The target was a MerR family transcriptional regulator from Porphyromonadaceae.

Target sequence: MARRLFHRIKEVAHQLGEPVSTIRYWESVFPQISPQTTPKGVRQYTEKDIETFRAIRYLLREKGMTIEGAISQLNIKKTSLELRSDTLCQLRQIRHQLQALREALD

Starting antibody Fv, numbered sequentially along each chain: VH: QVQLVQSGAEVKKPGSSVKVSCKASGGTFSKVILSWVRQAPGQGLEWMGGIILVYGVANYAQKFQGRVTITADESTSTAYMELSSLRSEDTAVYYCARPTNDKGTSSGLGIWGQGTMVTVSS VL: DIQMTQSPSTLSASVGDRVTITCRASQSIREFLAWYQQKPGKAPKLLIYKASTLQSGVPSRFSGSGSGTEFTLTISSLQPDDFATYYCQQYFTDVYTFGGGTKVEIK

Predicted starting complex, target first:
């Protein structure tokens, strides 16, 4: 399927399984996230931004790290975590596509 | 350990404004989203808006858009809610509230201020 | 804004009863629902977040379930301390909304 160049925050929150306010909060505290903003002030997130959010979610939710620990980890092992997160992103996207097909057949 | 202490009760006339303060103590101020919630006598809870304290970025319920302003002063660890064009229907207890920890909003509002009674009467 | 419809508005029960309160969202909020307990003259107290996770210090007789648009709060055996008003609240979007509340009264 064609990838979107930009995503809005509600779509990011839905894909990550996190509240919109959590995405805004992580953006405010993680220096590794710097999304683009339209001239009208609407935040736009790239696929790379989403991959960074997935790495953050993994470190905080799955590994149980503190915010400070996750920031440090992202600076040290960015390439390895991004590759692992990218694979998980692709698997999640396949799952969502299969779920949507199933719901359409109902 | 974080406590939220609000300013005292106020009596206001219709058409005026009120500004309620909420001071955080005993923990980190800057990394949370603070909410304002009101409750009219005998009525339910009503979320008014919230602010990411470190950025001063506020968001509002549609009902209050244009009448409410939420701000924060990081140097004093204090958030403010100002409600303008007051009417008798705005008589309520006003609460500030935040998540228990600073990992985002996935945990609900675990820490509440004591409430500030605002009475609007002619 | 997401509408949260809570039912019933009032519920009469006796100590020992199983109590169930329902909350419906106008659109999917996934699992991002919290439940609060409030007693007269006091601030609300968080009971449950993420639909089913008990807040620290909350008795195990409280439980929550649901996802998407329909959620329940259950008190398995009502205690005297549980007579209060209960509110659901969605926090999936950055504009939070509360349900109308359920007052649990002594029968």
């Amino acid at each position: 399927m064609a990838r979107r160049l930009f995503h809005r925050i509600k779509e990011v929150a839905h894909q990550l399984g996190e509240p919109v306010s959590t995405i805004r909060y992580w953006e405010s505290v993680f220096p590794q996230i710097s999304p683009q903003t339209t001239p009208k002030g609407v935040r736009q997130y790239t696929e790379k931004d989403i991959e960074t959010f997935r790495a953050i979610r993994y470190l905080l939710r799955e590994k149980g790290m503190t915010i400070e620990g996750a920031i440090s980890q992202l600076n040290i092992k960015k390439t390895s975590l991004e590759l692992r997160s990218d694979t998980l992103c692709q698997l999640r996207q396949i799952r969502h596509q299969l779920q949507a097909l199933r719901e359409a057949l109902d | 350990q974080v406590q939220l202490v609000q300013s005292g009760a106020e009596v206001k006339k219709p058409g005026s404004s009120v500004k309620v303060s909420c001071k955080a103590s005993g923990g980190t101020f800057s990394k949370v989203i603070l909410s304002w919630v009101r409750q009219a006598p005998g009525q339910g809870l009503e979320w008014m808006g919230g602010i990411i304290l470190v950025y001063g970025v506020a968001n509002y319920a549609q009902k209050f858009q244009g009448r409410v302003t939420i701000t924060a002063d990081e140097s004093t660890s204090t958030a403010y809610m100002e409600l303008s064009s007051l009417r008798s229907e705005d008589t309520a207890v006003y609460y500030c509230a935040r998540p228990t920890n600073d990992k985002g909003t996935s945990s609900g509002l675990g820490i509440w201020g004591q409430g500030t009674m605002v009475t609007v009467s002619s | 804004d997401i509408q949260m419809t809570q039912s019933p508005s009032t519920l009469s029960a006796s100590v020992g009863d199983r109590v169930t309160i329902t909350c419906r969202a106008s659109q999917s909020i996934r699992e991002f629902l919290a439940w609060y307990q409030q007693k007269p003259g006091k601030a609300p107290k968080l009971l449950i977040y993420k639909a089913s996770t008990l807040q620290s210090g909350v008795p195990s007789r409280f439980s929550g379930s649901g996802s998407g648009t329909e959620f329940t709060l259950t008190i398995s055996s009502l205690q005297p301390d549980d007579f209060a008003t209960y509110y659901c609240q969605q926090y999936f979007t950055d504009v939070y909304t509360f349900g109308g509340g359920t007052k649990v009264e002594i029968k």

Structures and effects alike came from computed predictions of the interface, with no laboratory measurement.

Trial 1 changed T to F at VH position 105 and F to W at VL position 92. The threonine had hydrogen-bonded to target S21 and T22, while the phenylalanine lay against target A13 and P19 and paired its backbone with V20. In this variant, the predicted hold on the target was stronger, and it replaced the starting design as the reference. VH F105 met target E18, W26, L60 and R61, and VH S106 took over the bonds to S21 and T22. VL W92 kept the old contacts and added target H14 and E18. The larger rings probably buried more surface, although neither substitution was isolated.

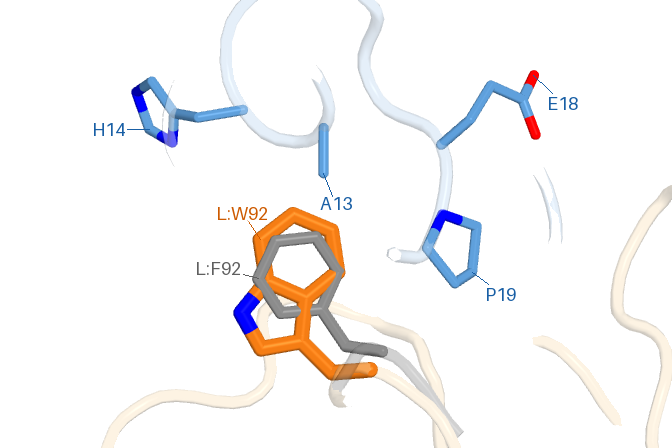
F to W at VL position 92 beside target A13, H14, E18 and P19, with the old side chain gray, the new one orange and target residues blue. Here and below, any dashes link polar atoms that lie close in one sampled model; the text goes by what most predictions agree on, which may be fewer bonds.

Trial 2 changed F to L at VL position 32 and Y to W at VL position 96. The phenylalanine had rested on target G17 and P19, and the tyrosine had hydrogen-bonded to target S21. Introducing the pair produced a large decline in predicted binding. The variant could not be placed reliably on the target, so no new contacts were available to explain the loss.

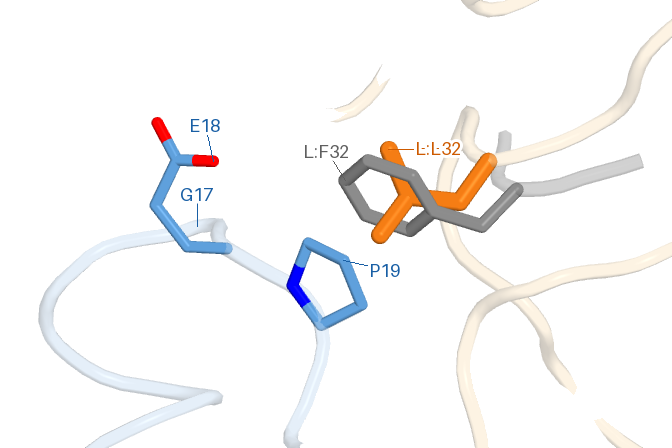
F to L at VL position 32, with target G17, E18 and P19.

Trial 3 changed F to Y at VH position 105 and S to M at VH position 106. The phenylalanine had touched target E18, W26, L60 and R61, and the serine had contacted P19 and bonded to S21 and T22. Once both were introduced, the modelled interaction persisted essentially unaltered, and the reference was kept. VH Y105 still met target W26 and R61, and VH M106 retained a backbone bond to T22. An aromatic ring and that bond may have sufficed.

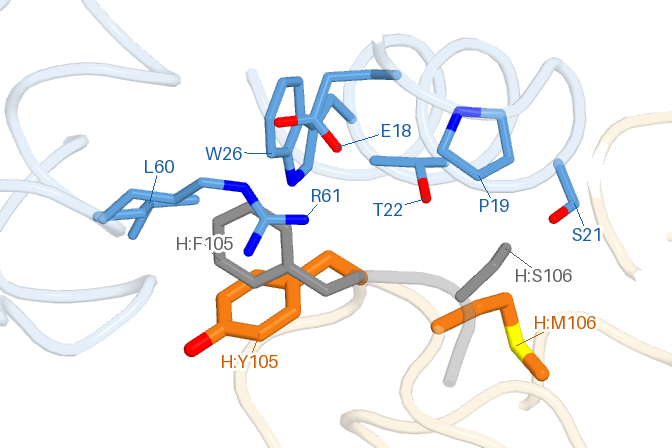
F to Y at VH position 105 and S to M at 106, with target S21, T22, W26 and R61 among the residues drawn.

Trial 4 changed K to R at VH position 31 and G to S at VH position 104. The lysine had made a backbone hydrogen bond to target Y25 and a salt bridge with E68; the glycine had grazed target T22, Y25 and W26. Following these substitutions, the Fv was predicted to bind far less tightly. No dependable arrangement emerged. A side chain at VH position 104 may have crowded the target helix, but the arginine could also have been responsible.

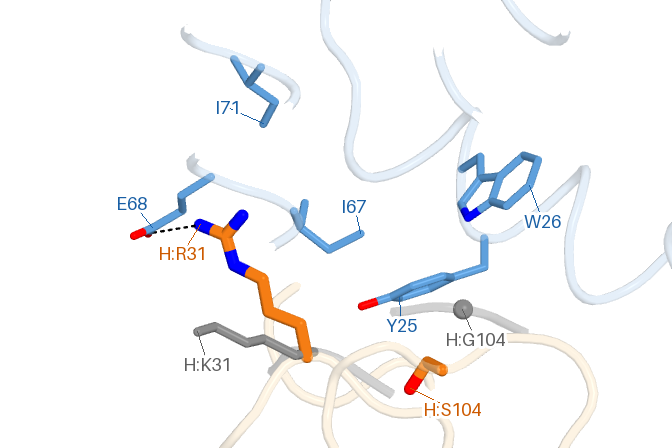
K to R at VH position 31 and G to S at 104, with target Y25, W26, I67, E68 and I71.

Trial 5 changed V to T at VH position 57 and K to N at VH position 103. The valine had lacked a consistent contact, and the lysine had brushed target L60, G64, M65 and I67. Placed in the reference, the pair shifted predicted binding favorably and was carried forward. VH T57 only just reached target R24, VH N103 skimmed L60 and I67, and VL Y91 lost its packing against P19. These marginal contacts did not explain the gain.

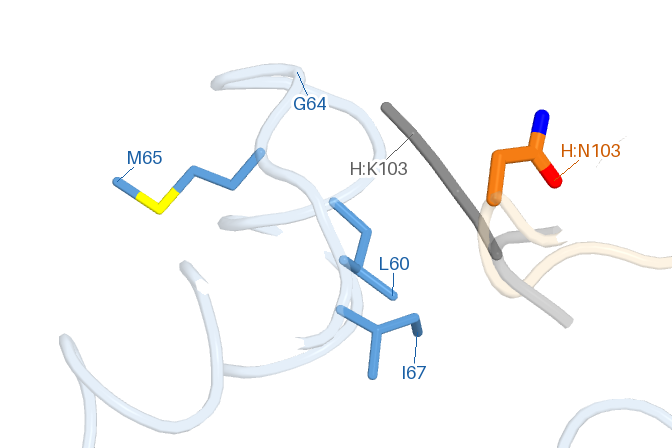
K to N at VH position 103, with target L60, G64, M65 and I67.

Trial 6 changed G to R at VH position 108 and D to E at VL position 94. The glycine had no regular partner, and the aspartate had lain against target V20. The mutant was classed as affinity-enhancing in the prediction and became the reference. VL E94 touched target S21 and formed a salt bridge with R24, while VH R108 made no lasting contact. New backbone bonds joined VH D102 to target I67 and VH N103 to target R61. Glutamate's longer reach plausibly suited R24, though it was not tested alone.

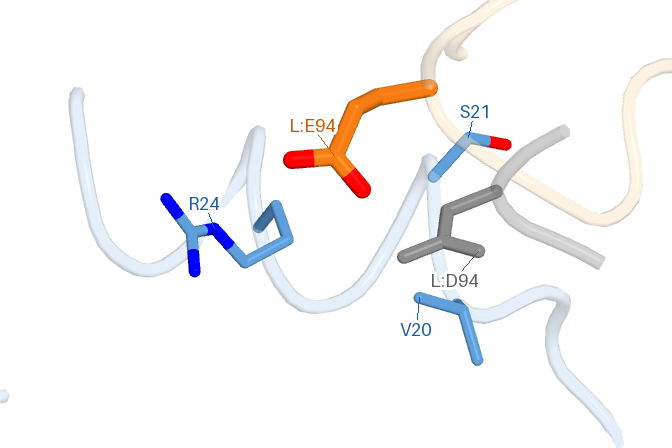
D to E at VL position 94, with target V20, S21 and R24.

Trial 7 changed F to L at VH position 105 and S to A at VH position 106. The ring had leaned on target R61, and the serine had hydrogen-bonded to target S21 and T22. In this variant, the computed hold on the target was much weaker. VH L105 still touched R61, but VH A106 met target Y25 in place of the serine's partners. Loss of the flat ring, the polar bonds or both probably accounted for the result.

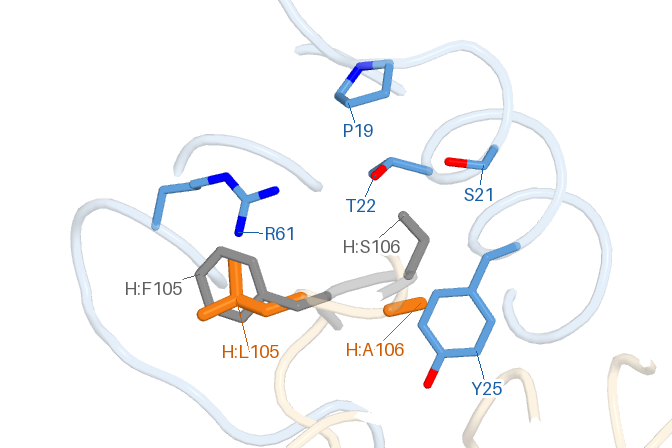
F to L at VH position 105 and S to A at 106, with target P19, S21, T22, Y25 and R61.

Trial 8 changed I to L at VH position 52 and R to N at VL position 30. The isoleucine had contacted target Y25, and the arginine had lain against target H14 and hydrogen-bonded to it. Introducing both brought a steep decline in predicted binding. VH L52 kept Y25 and added target V29, but VL N30 lost hold of H14, and VH S106 lost its bond to target S21. Asparagine may have been too short, or the differently branched leucine may have disturbed nearby packing.

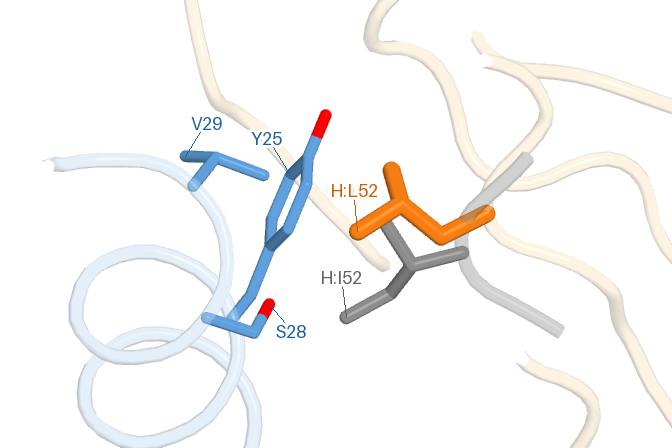
I to L at VH position 52, with target Y25, S28 and V29.

Trial 9 changed G to Y at VH position 104 and R to G at VL position 30. The glycine backbone had bonded to target W26 and R61, and the arginine had engaged target H14. Once these were introduced, the modelled interaction weakened greatly. The Fv shifted, neither new residue held a contact, and VH D102, N103 and F105 lost interactions with target I67 and R61. Tyrosine probably did not fit where the backbone had approached so closely, and uncovering H14 may have added to the cost.

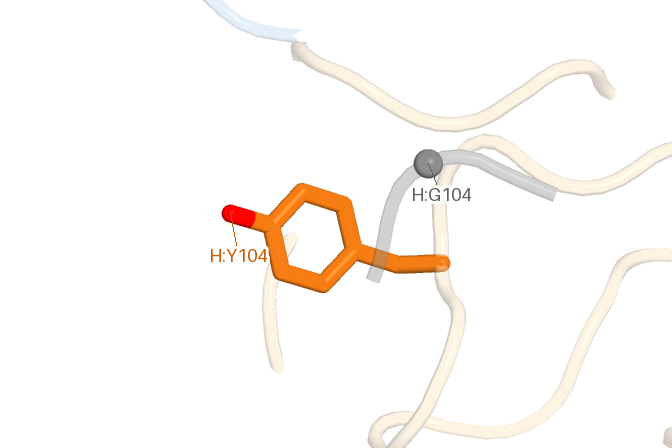
G to Y at VH position 104, with the old binder overlaid on the new pose and no target residue near enough to draw.

Trial 10 changed F to Y at VL position 32 and Y to N at VL position 96. The phenylalanine had covered target E18 and P19, while the original tyrosine had only grazed target S21. Following the substitutions, the Fv was expected to bind much less tightly. Its placement was too uncertain for contacts to be assigned, and the cause remained unresolved.

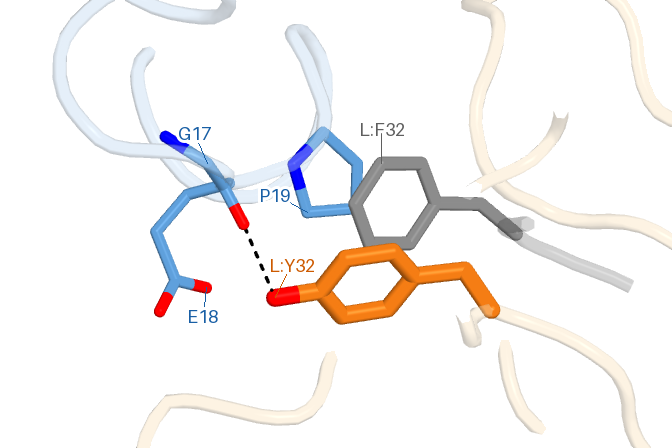
F to Y at VL position 32, with target G17, E18 and P19.

Trial 11 changed S to G at VH position 106 and F to W at VL position 32. The serine had bonded to target S21 and T22, and the phenylalanine had rested on target E18 and P19. Placed in the reference, the pair shifted predicted binding very unfavorably. VL W32 kept both contacts and bonded to the target G17 backbone, but VL R30 and W92 lost packing against target H14 and A13, respectively. VH G106 merely brushed target Y25. The bulkier ring may have displaced its neighbors while the serine's bonds went unreplaced.

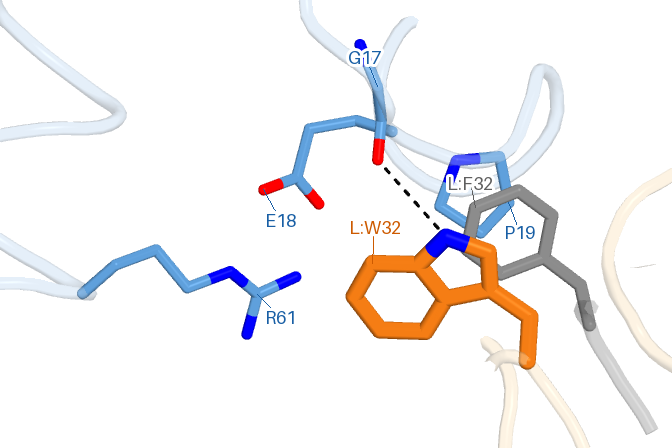
F to W at VL position 32, with target G17, E18, P19 and R61.

Trial 12 changed only F to L at VL position 32, where the ring had covered target E18 and P19. The prediction classed this mutant as strongly affinity-reducing. The Fv adopted a different pose, with VL L32 against target E68. Because leucine is also hydrophobic, this suggested that the target loop needed the shape of the phenyl ring, a common partner for proline.

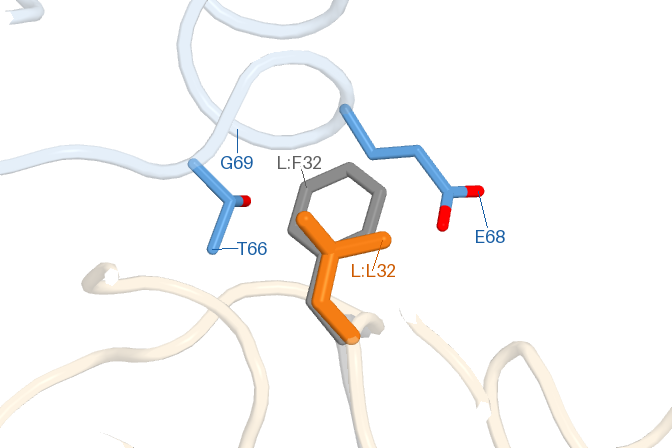
F to L at VL position 32, with target T66, E68 and G69 and the old binder overlaid on the new pose.

Trial 13 changed D to Y at VH position 102 and W to L at VL position 92. The aspartate had paired backbones with target I67; the tryptophan had touched target A13, P19 and V20 and paired backbones with V20 and S21. In this variant, the predicted hold was far weaker. VH Y102 lay against target T66 instead. VL L92 preserved the backbone bonds but packed only against P19, suggesting that those bonds could not offset the contacts lost at the two sites.

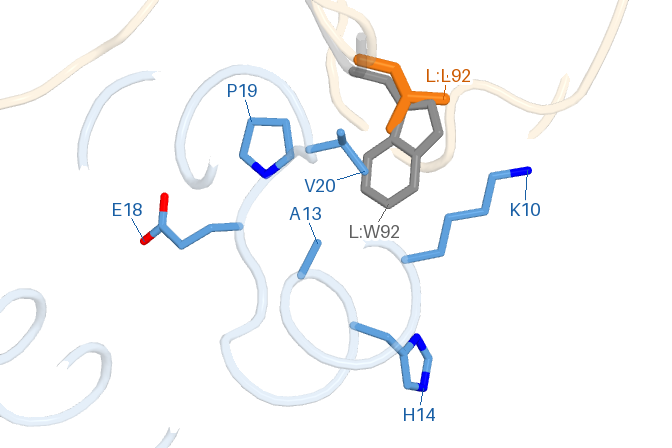
W to L at VL position 92, with target K10, A13, H14, E18, P19 and V20.

Trial 14 changed R to M at VL position 30, where arginine had both packed against and hydrogen-bonded to target H14. Introducing methionine gave an improvement in predicted binding, and the variant became the reference. VL M30 kept the packing without the bond. A long, uncharged side chain apparently suited the histidine ring, consistent with the lost contact in the shorter asparagine and glycine variants.

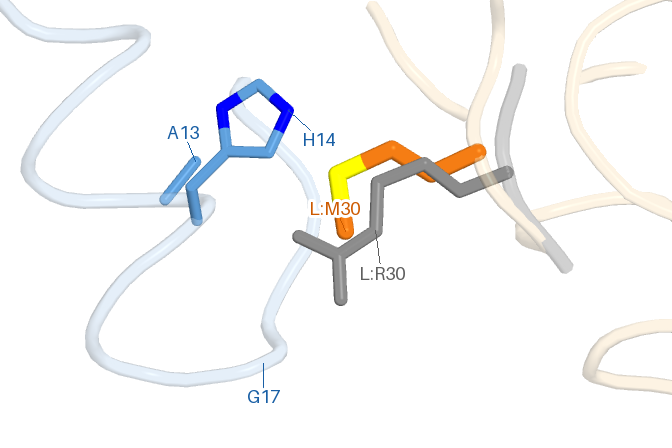
R to M at VL position 30, with target A13, H14 and G17.

Trial 15 changed D to R at VH position 102, where aspartate had rested against target I67. Once arginine was introduced, the computed interaction weakened sharply. VH R102 found no stable partner. Together with the earlier tyrosine variant, this suggested that the site required a compact side chain, a negative charge or both.

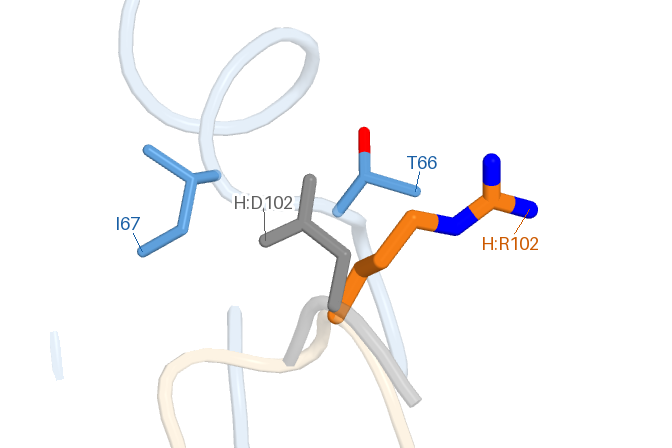
D to R at VH position 102, with target T66 and I67.

Trial 16 changed I to L at VH position 33, N to A at VH position 103 and F to L at VL position 32. The isoleucine had touched target Y25, the asparagine backbone had bonded to R61, and the phenylalanine had covered E18 and P19. Following these substitutions, the Fv was predicted to bind far less tightly. It sat differently, with both VH residues disengaged and VL L32 skimming target E68, G69 and S72. The VL substitution, already damaging alone, could have accounted for this.

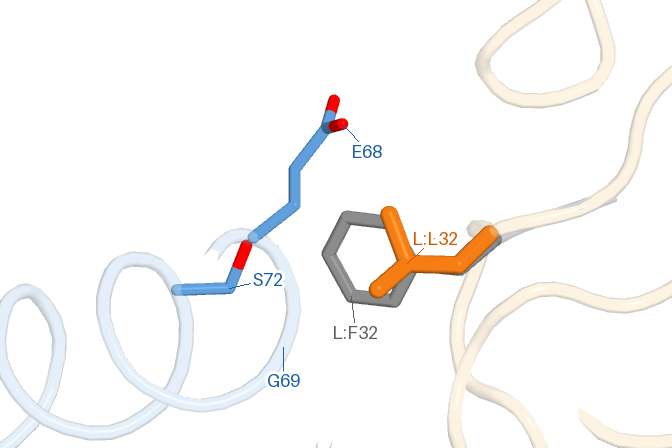
F to L at VL position 32, with target E68, G69 and S72 and the old binder overlaid on the new pose.

Trial 17 changed S to D at VH position 106, S to H at VH position 107 and T to S at VL position 93. VH S106 had bonded to target S21 and T22, VH S107 had lacked a regular contact, and VL T93 had grazed S21. Placed in the reference, the three shifted predicted binding favorably and were retained. VH D106 made no steady contact, but VH H107 hydrogen-bonded to target T22 and lay against T22 and Y25. VL S93 still grazed S21, while VH F105 regained target L60 and VL Q27 its bond to target K10. Histidine may have taken over the serine's polar role while adding ring packing, although its effect was not isolated.

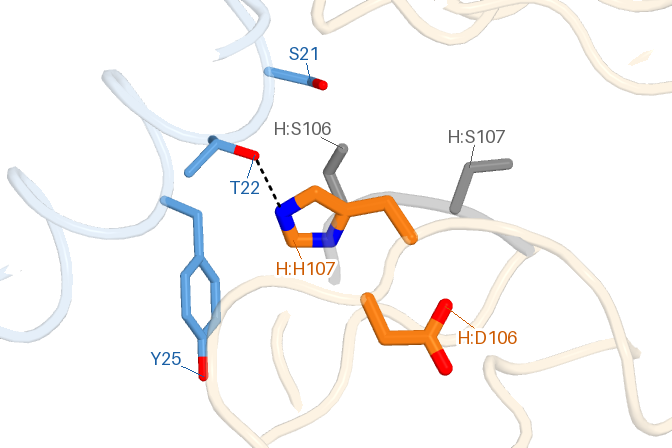
S to D at VH position 106 and S to H at 107, with target S21, T22 and Y25 and the old binder overlaid on the new pose.

The trial 17 variant was the best overall, with a confidently modelled interface and far better predicted binding than the start. Its acquired residues were VH T57, N103, F105, D106, H107 and R108, and VL M30, W92, S93 and E94.

Final sequence: VH: QVQLVQSGAEVKKPGSSVKVSCKASGGTFSKVILSWVRQAPGQGLEWMGGIILVYGTANYAQKFQGRVTITADESTSTAYMELSSLRSEDTAVYYCARPTNDNGFDHRLGIWGQGTMVTVSS VL: DIQMTQSPSTLSASVGDRVTITCRASQSIMEFLAWYQQKPGKAPKLLIYKASTLQSGVPSRFSGSGSGTEFTLTISSLQPDDFATYYCQQYWSEVYTFGGGTKVEIK

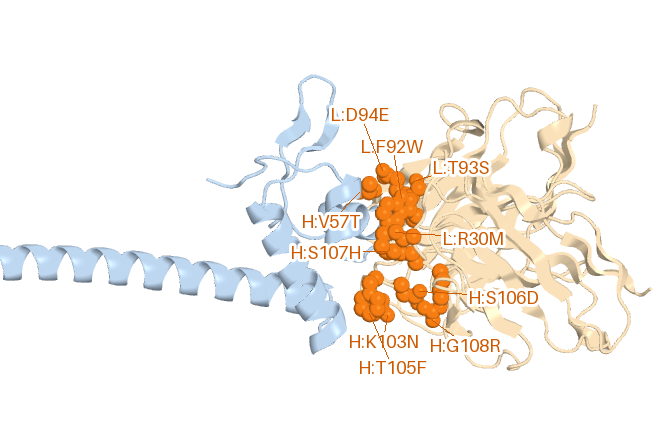
The whole final complex, with the target pale blue, the binder pale orange and side chains that differ from the start as orange spheres.

Overall, the predictions favored aromatic and nonpolar cover over the target stretch from A13 to V20. Single substitutions supported phenylalanine at VL 32 against target E18 and P19, and methionine at VL 30 against target H14. Combined substitutions supported tryptophan at VL 92, its backbone paired with target V20 and S21, and glutamate at VL 94 reaching target R24.

In VH, the predictions favored aspartate at 102, glycine at 104 close to target W26, an aromatic ring at 105 against target L60 and R61, and a hydrogen-bond partner for target T22, supplied from either 106 or 107. VH I33 and I52 provided nonpolar contact with target Y25, and VH K31 paired with target E68.

The clearest substitutions to avoid were leucine at VL 32 and arginine at VH 102. On the less certain evidence of paired changes, the predictions also disfavored larger rings at VL 32, short residues at VL 30, leucine at VL 92 or VH 105, replacement of VL Y96, and added bulk at VH 104.